The target is the FAD assembly factor SdhE from Pseudomonadota.

Target sequence: MSQVEHVLWPRNVVRWRSRRGILELDLILMPFFDAYYHHLTPDQRHLHQWLLSQADADLQKWIFRKDRDPDLDPLHLSWIDFVSESVPSPII

Starting nanobody, numbered sequentially along the chain: QVQLVESGGGLVQVGGSLRLSCVVSGSVKYLRPMGWYRQAPGKRREMVADIASSGLAVYAGSVKGRFTISRDNAKKTSYLQMNNVKPEDTGVYYCRLVLNAIYWGQGTQVTVSS

All the structures and effects that follow come from a prediction model, not from measurement, and real binding may differ.

## Design 1: P33R/I102L

We begin with two mutations. In the binder's CDR1, Pro33 rests against the target's Phe82 and Glu85, while in CDR3, Ile102 only grazes the target's Pro88. The pair is predicted to strengthen binding, and this design becomes the incumbent.

Arg33 keeps proline's partners, extends to Tyr36 and Ser86, and hydrogen-bonds to Tyr36 and the Phe82 backbone. Its own backbone bonds to Glu85, while Leu102 settles against Pro88. Either improved fit could be responsible, since the mutations arrive together.

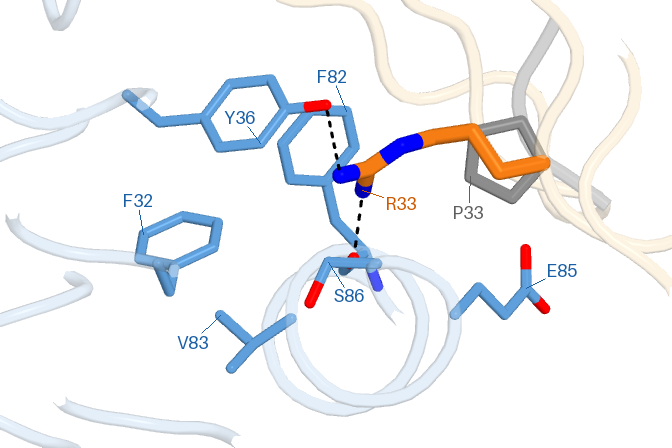
P33R, with the old side chain in gray, the new one in orange and target residues, including Tyr36, Phe82, Glu85 and Ser86, in blue. Only one of the repeated predictions is pictured each time, with dashes for its possible hydrogen bonds; the text goes by what most predictions agree on, which may be fewer bonds.

## Design 2: Y30L/N100H

The binder's Tyr30, in CDR1, just brushes the target's Glu85, and Asn100, in CDR3, is similarly loose against Pro88 and Ser89. Changing both is predicted to be neutral, so the incumbent stays. Leu30 has no lasting partner, and His100 makes the same faint contacts as asparagine. Both side chains seem peripheral.

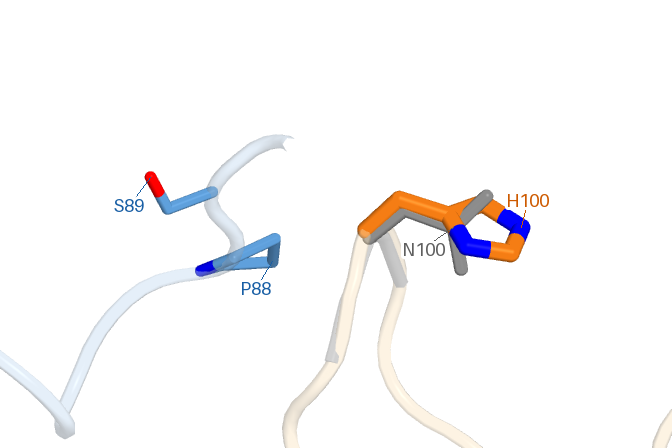
N100H beside the target's Pro88 and Ser89.

## Design 3: K29L

Next comes the binder's Lys29, a CDR1 residue with no stable hold on the target. With leucine here, the design is more likely to bind, by the model, and we carry it forward.

Leu29 has no stable contact either, although the binder's Arg33 gains a hydrogen bond to the target's Ser86. An indirect effect on the loop is possible, but the contacts offer no clear explanation.

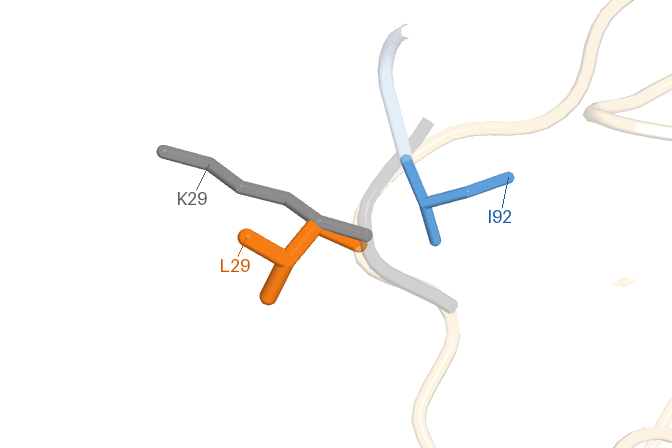
K29L, shown with the target's Ile92.

## Design 4: D50E

In the binder's CDR2, Asp50 hydrogen-bonds to the target's Tyr36 and lies against both that ring and Phe82. Lengthening it to glutamate is predicted to be deleterious, and we keep aspartate.

Glu50 has the same charge and the same partners, though the binder's Arg33 loses its bond to Ser86. Perhaps the extra methylene is awkward to accommodate where the shorter acid already reaches.

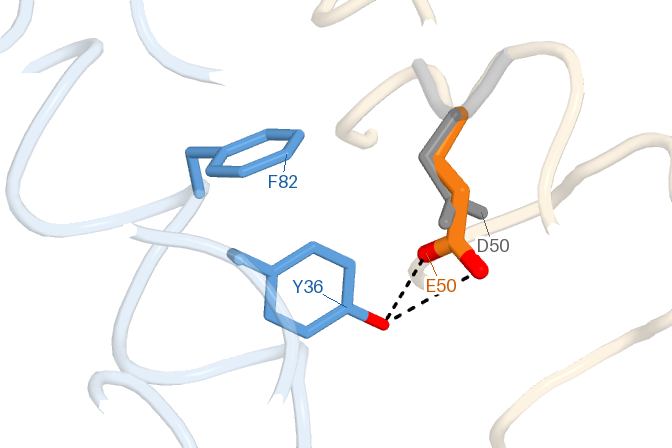
D50E next to the target's Tyr36 and Phe82.

## Design 5: L102W

Back in CDR3, the binder's Leu102 sits on the target's Pro88. Tryptophan leaves predicted binding about where it was, and the incumbent stands.

The larger ring covers Val87 as well, suggesting spare room but little reward for filling it. The bond from the binder's Arg33 to Ser86 disappears here too, so its loss need not mean a worse prediction.

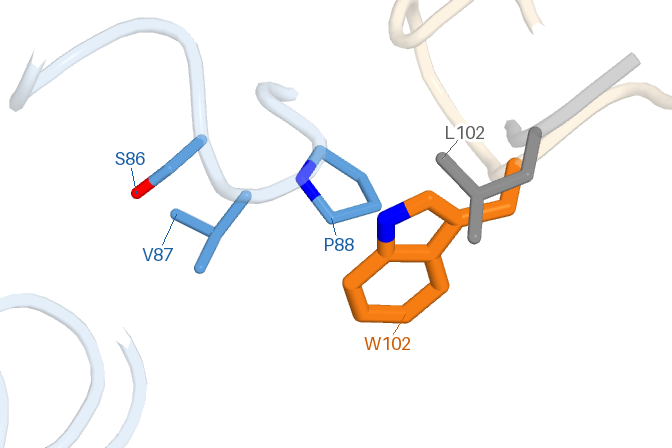
L102W alongside the target's Ser86, Val87 and Pro88.

## Design 6: A52S

The binder's Ala52, in CDR2, puts its methyl group against the target's Phe82. Adding a hydroxyl is predicted to be neutral, so alanine remains.

Ser52 touches Asp81 as well as Phe82. The binder's Ser54 gains a hydrogen bond to Asp81, its Lys64 gains one to the His39 backbone, and its Arg33 lets go of Ser86. Serine is probably small enough to fit, and the reshuffled bonds bring no net advantage.

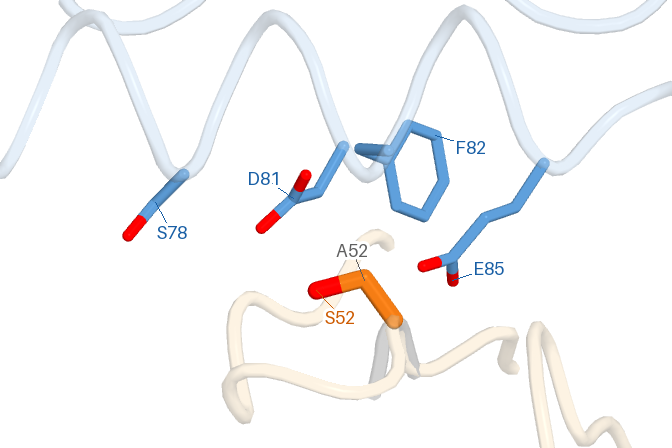
A52S among the target's Ser78, Asp81, Phe82 and Glu85.

## Design 7: Y30I/V58Q

The binder's Tyr30 now has no regular partner, whereas Val58, in CDR2, nestles against the target's Leu40, Trp79 and Phe82. This double mutant is predicted to bind far worse than the incumbent and is dropped.

The model cannot place it reliably, so we have no new contacts to read. Suspicion falls on Gln58, which would push a longer, polar side chain into a hydrophobic patch, but that mutation is not tested alone.

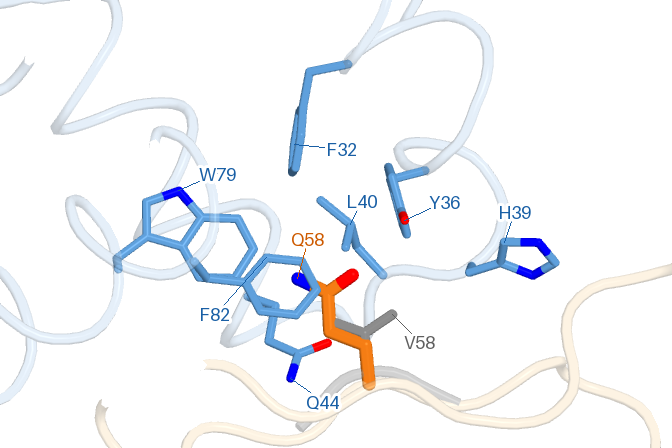
V58Q laid onto the incumbent's pose, near the target's Leu40, Trp79 and Phe82.

## Design 8: V98T

The binder's Val98, in CDR3, lies against the target's Val87 and Pro88. Threonine is predicted to diminish binding, so valine stays.

Thr98 touches the same residues, while the binder's Arg33 again loses its Ser86 bond. Threonine has nearly valine's shape, with a hydroxyl replacing one methyl. The likely cost is pressing that polar group against nonpolar neighbors without a hydrogen bond in return.

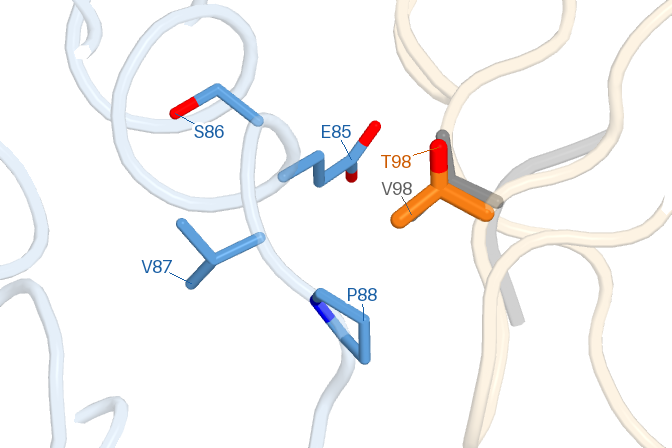
V98T beside the target's stretch from Glu85 to Pro88.

## Design 9: A52Y/S54A

Both mutations fall in CDR2, where the binder's Ala52 meets the target's Phe82 and Ser54 meets Ser78. By the model, this design is much less likely to bind, and the incumbent holds.

No trustworthy arrangement of the complex emerges. A tyrosine ring may be too bulky for a spot that accepts alanine and serine, though we cannot separate that from the lost hydroxyl at position 54.

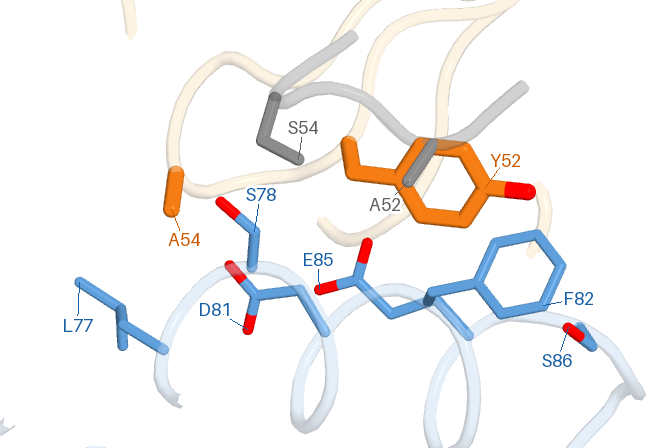
A52Y/S54A, shown with the target's Ser78, Asp81, Phe82 and Glu85.

## Design 10: Y30R

We return to the binder's Tyr30, which makes no persistent contact with the target. Arginine is predicted to bind about equally well and is not adopted. It merely skims the target's Ile92, and the binder's Arg33 gives up its Ser86 bond. The added charge apparently finds nothing useful to do.

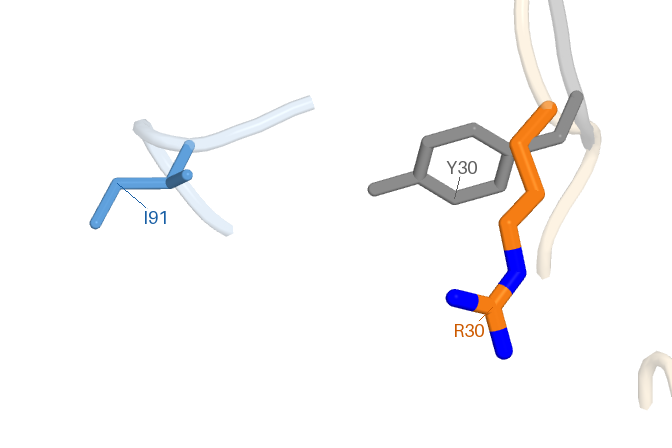
Y30R, shown with the target's Ile91.

## Design 11: A101G

The binder's Ala101, in CDR3, makes only glancing contact with the target's Pro88. Removing its methyl group is predicted to be neutral, and we keep the incumbent. Gly101 is just as marginal, so the methyl probably contributes little. A new bond from the binder's Lys64 to the target's His39 backbone makes no evident difference.

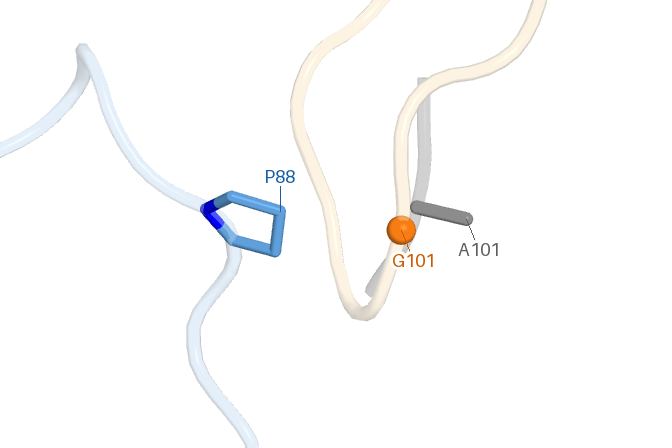
A101G near the target's Pro88.

## Design 12: R32G

In CDR1, the binder's Arg32 leans on the target's Glu85 and hydrogen-bonds to the backbone at Ser84 and Val87. It also sits near the target's Lys66, another positive charge. Glycine is predicted to weaken binding, and arginine is retained.

Gly32 scarcely reaches Glu85, and the neighboring Arg33 loses its bonds to Glu85 and Ser86. Arginine's grip on the backbone seems worth more than any repulsion from Lys66, and glycine may also loosen the loop.

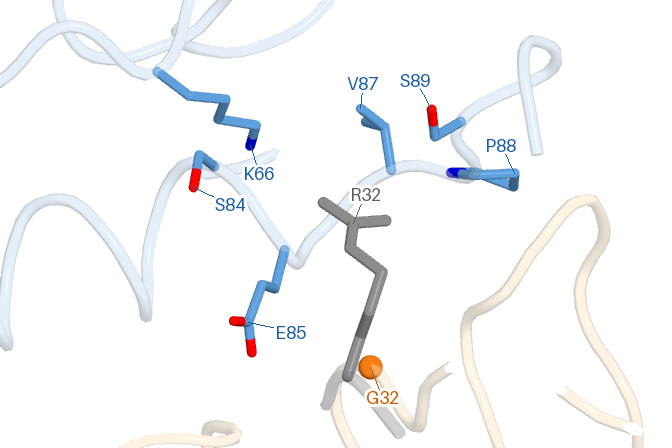
R32G, with the target's Lys66, Ser84, Glu85 and Val87.

## Design 13: R33L

The binder's Arg33 spreads across the target's Tyr36, Phe82, Glu85 and Ser86, hydrogen-bonding with each through side-chain or backbone atoms. Replacing it with leucine is predicted to boost binding, giving us a new incumbent.

Leu33 leaves Tyr36 and forms no side-chain hydrogen bonds, but stays against Phe82, Glu85 and Ser86, with a backbone-to-backbone bond to Glu85. Plausibly it supplies the useful packing without the cost of stripping water from a charged group. Unlike the original proline, it also has a backbone NH to offer.

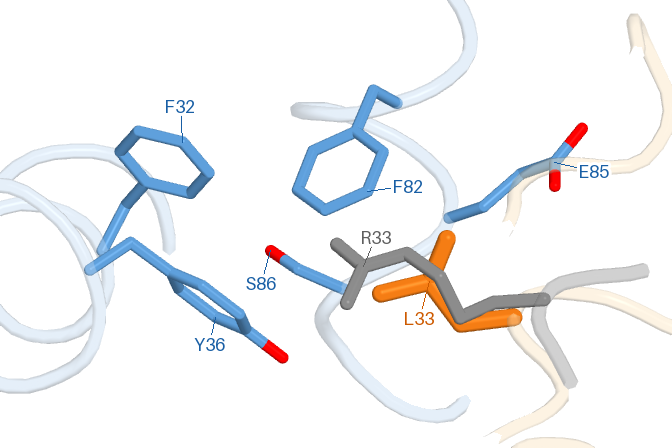
R33L among the target's Tyr36, Phe82, Glu85 and Ser86.

## Design 14: Y30A

The binder's Tyr30 still lacks a steady partner. Trimming it to alanine has no appreciable effect on predicted binding, so the incumbent continues. Ala30 lightly brushes the target's Ile92, and the binder's Leu33 loses its backbone bond to Glu85. With leucine and arginine also tolerated, position 30 appears to ask little of its side chain.

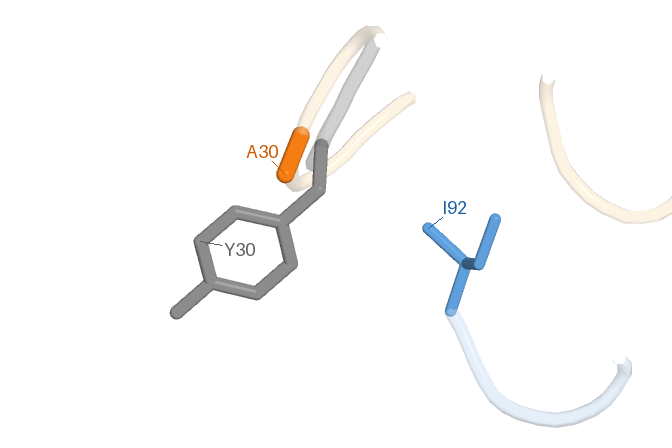
Y30A, shown with the target's Ile92.

## Design 15: S54G

The binder's Ser54 rests on the target's Ser78. Glycine is predicted to be neutral, and serine stays. Gly54 no longer holds any contact, so this one looks dispensable. That points further toward Tyr52 as the trouble in design 9, without proving it.

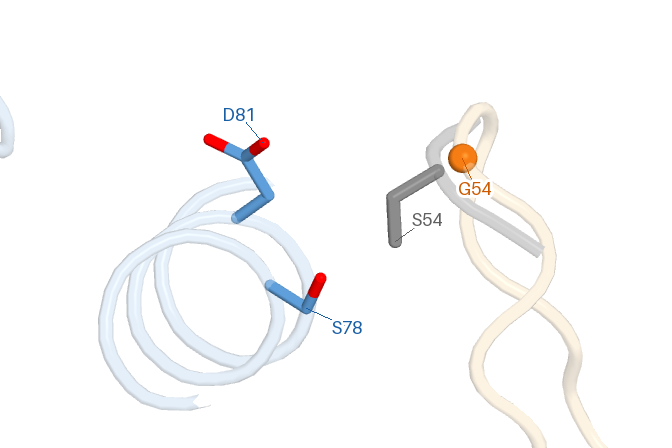
S54G near the target's Ser78 and Asp81.

## Design 16: L56F

In CDR2, the binder's Leu56 covers the target's Ser78, Trp79 and Phe82. Phenylalanine is predicted to bind neither better nor worse, leaving the incumbent in place.

The ring keeps Ser78 and Trp79 and reaches Gln44, Leu47 and Leu75, but leaves Phe82, while the binder's Val58 loses touch with His39. This looks like an even trade of one surface for another.

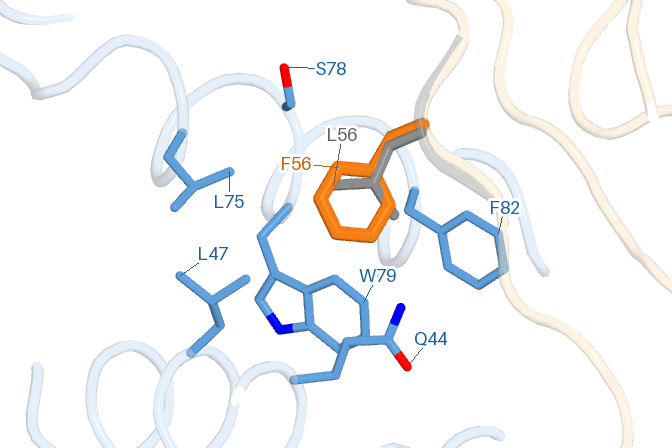
L56F among the target's Gln44, Leu47, Leu75, Ser78, Trp79 and Phe82.

## What the predictions favor

The best overall is design 13, which carries K29L/P33L/I102L relative to the start. It is predicted to bind far better than the starting nanobody, with a confidently modelled interface.

Final sequence: QVQLVESGGGLVQVGGSLRLSCVVSGSVLYLRLMGWYRQAPGKRREMVADIASSGLAVYAGSVKGRFTISRDNAKKTSYLQMNNVKPEDTGVYYCRLVLNALYWGQGTQVTVSS

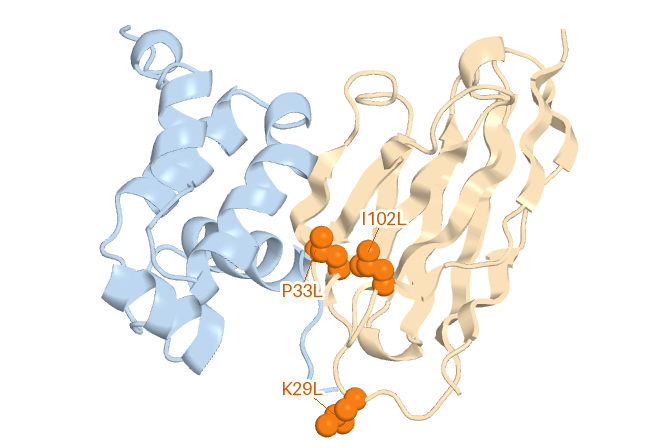
The final complex, with the target in pale blue, the binder in pale orange and side chains that differ from the start as orange spheres.

The predictions favor nonpolar side chains of modest size over the target's helical patch around Leu40, Trp79 and Phe82. The binder supplies Leu33, Ala52, Leu56 and Val58 there, with serine tolerated at 52 and phenylalanine at 56. On the target's Val87 and Pro88, they favor valine at binder position 98, with leucine or tryptophan at 102.

Polar anchors surround this packing. The binder's short Asp50 and its Arg96 bond to the target's Tyr36, and Arg32 holds the backbone at Ser84 and Val87. Ser53 bonds to Glu85, and the backbones of Ala57 and Leu99 bond to Gln44 and Ser89, respectively. Of these anchors, only Asp50 and Arg32 are tested by mutation. Leucine is also preferred over lysine at binder position 29, for unclear reasons, while positions 30, 54, 100 and 101 appear permissive.

The model argues against lengthening Asp50, removing the Arg32 side chain or making Val98 polar. Bulk at 52 and polarity at 58 also look risky, although both judgments rest on double mutants. Extra hydrogen bonds alone are a poor guide here, since leucine at 33 is predicted to bind better than an arginine that makes more of them.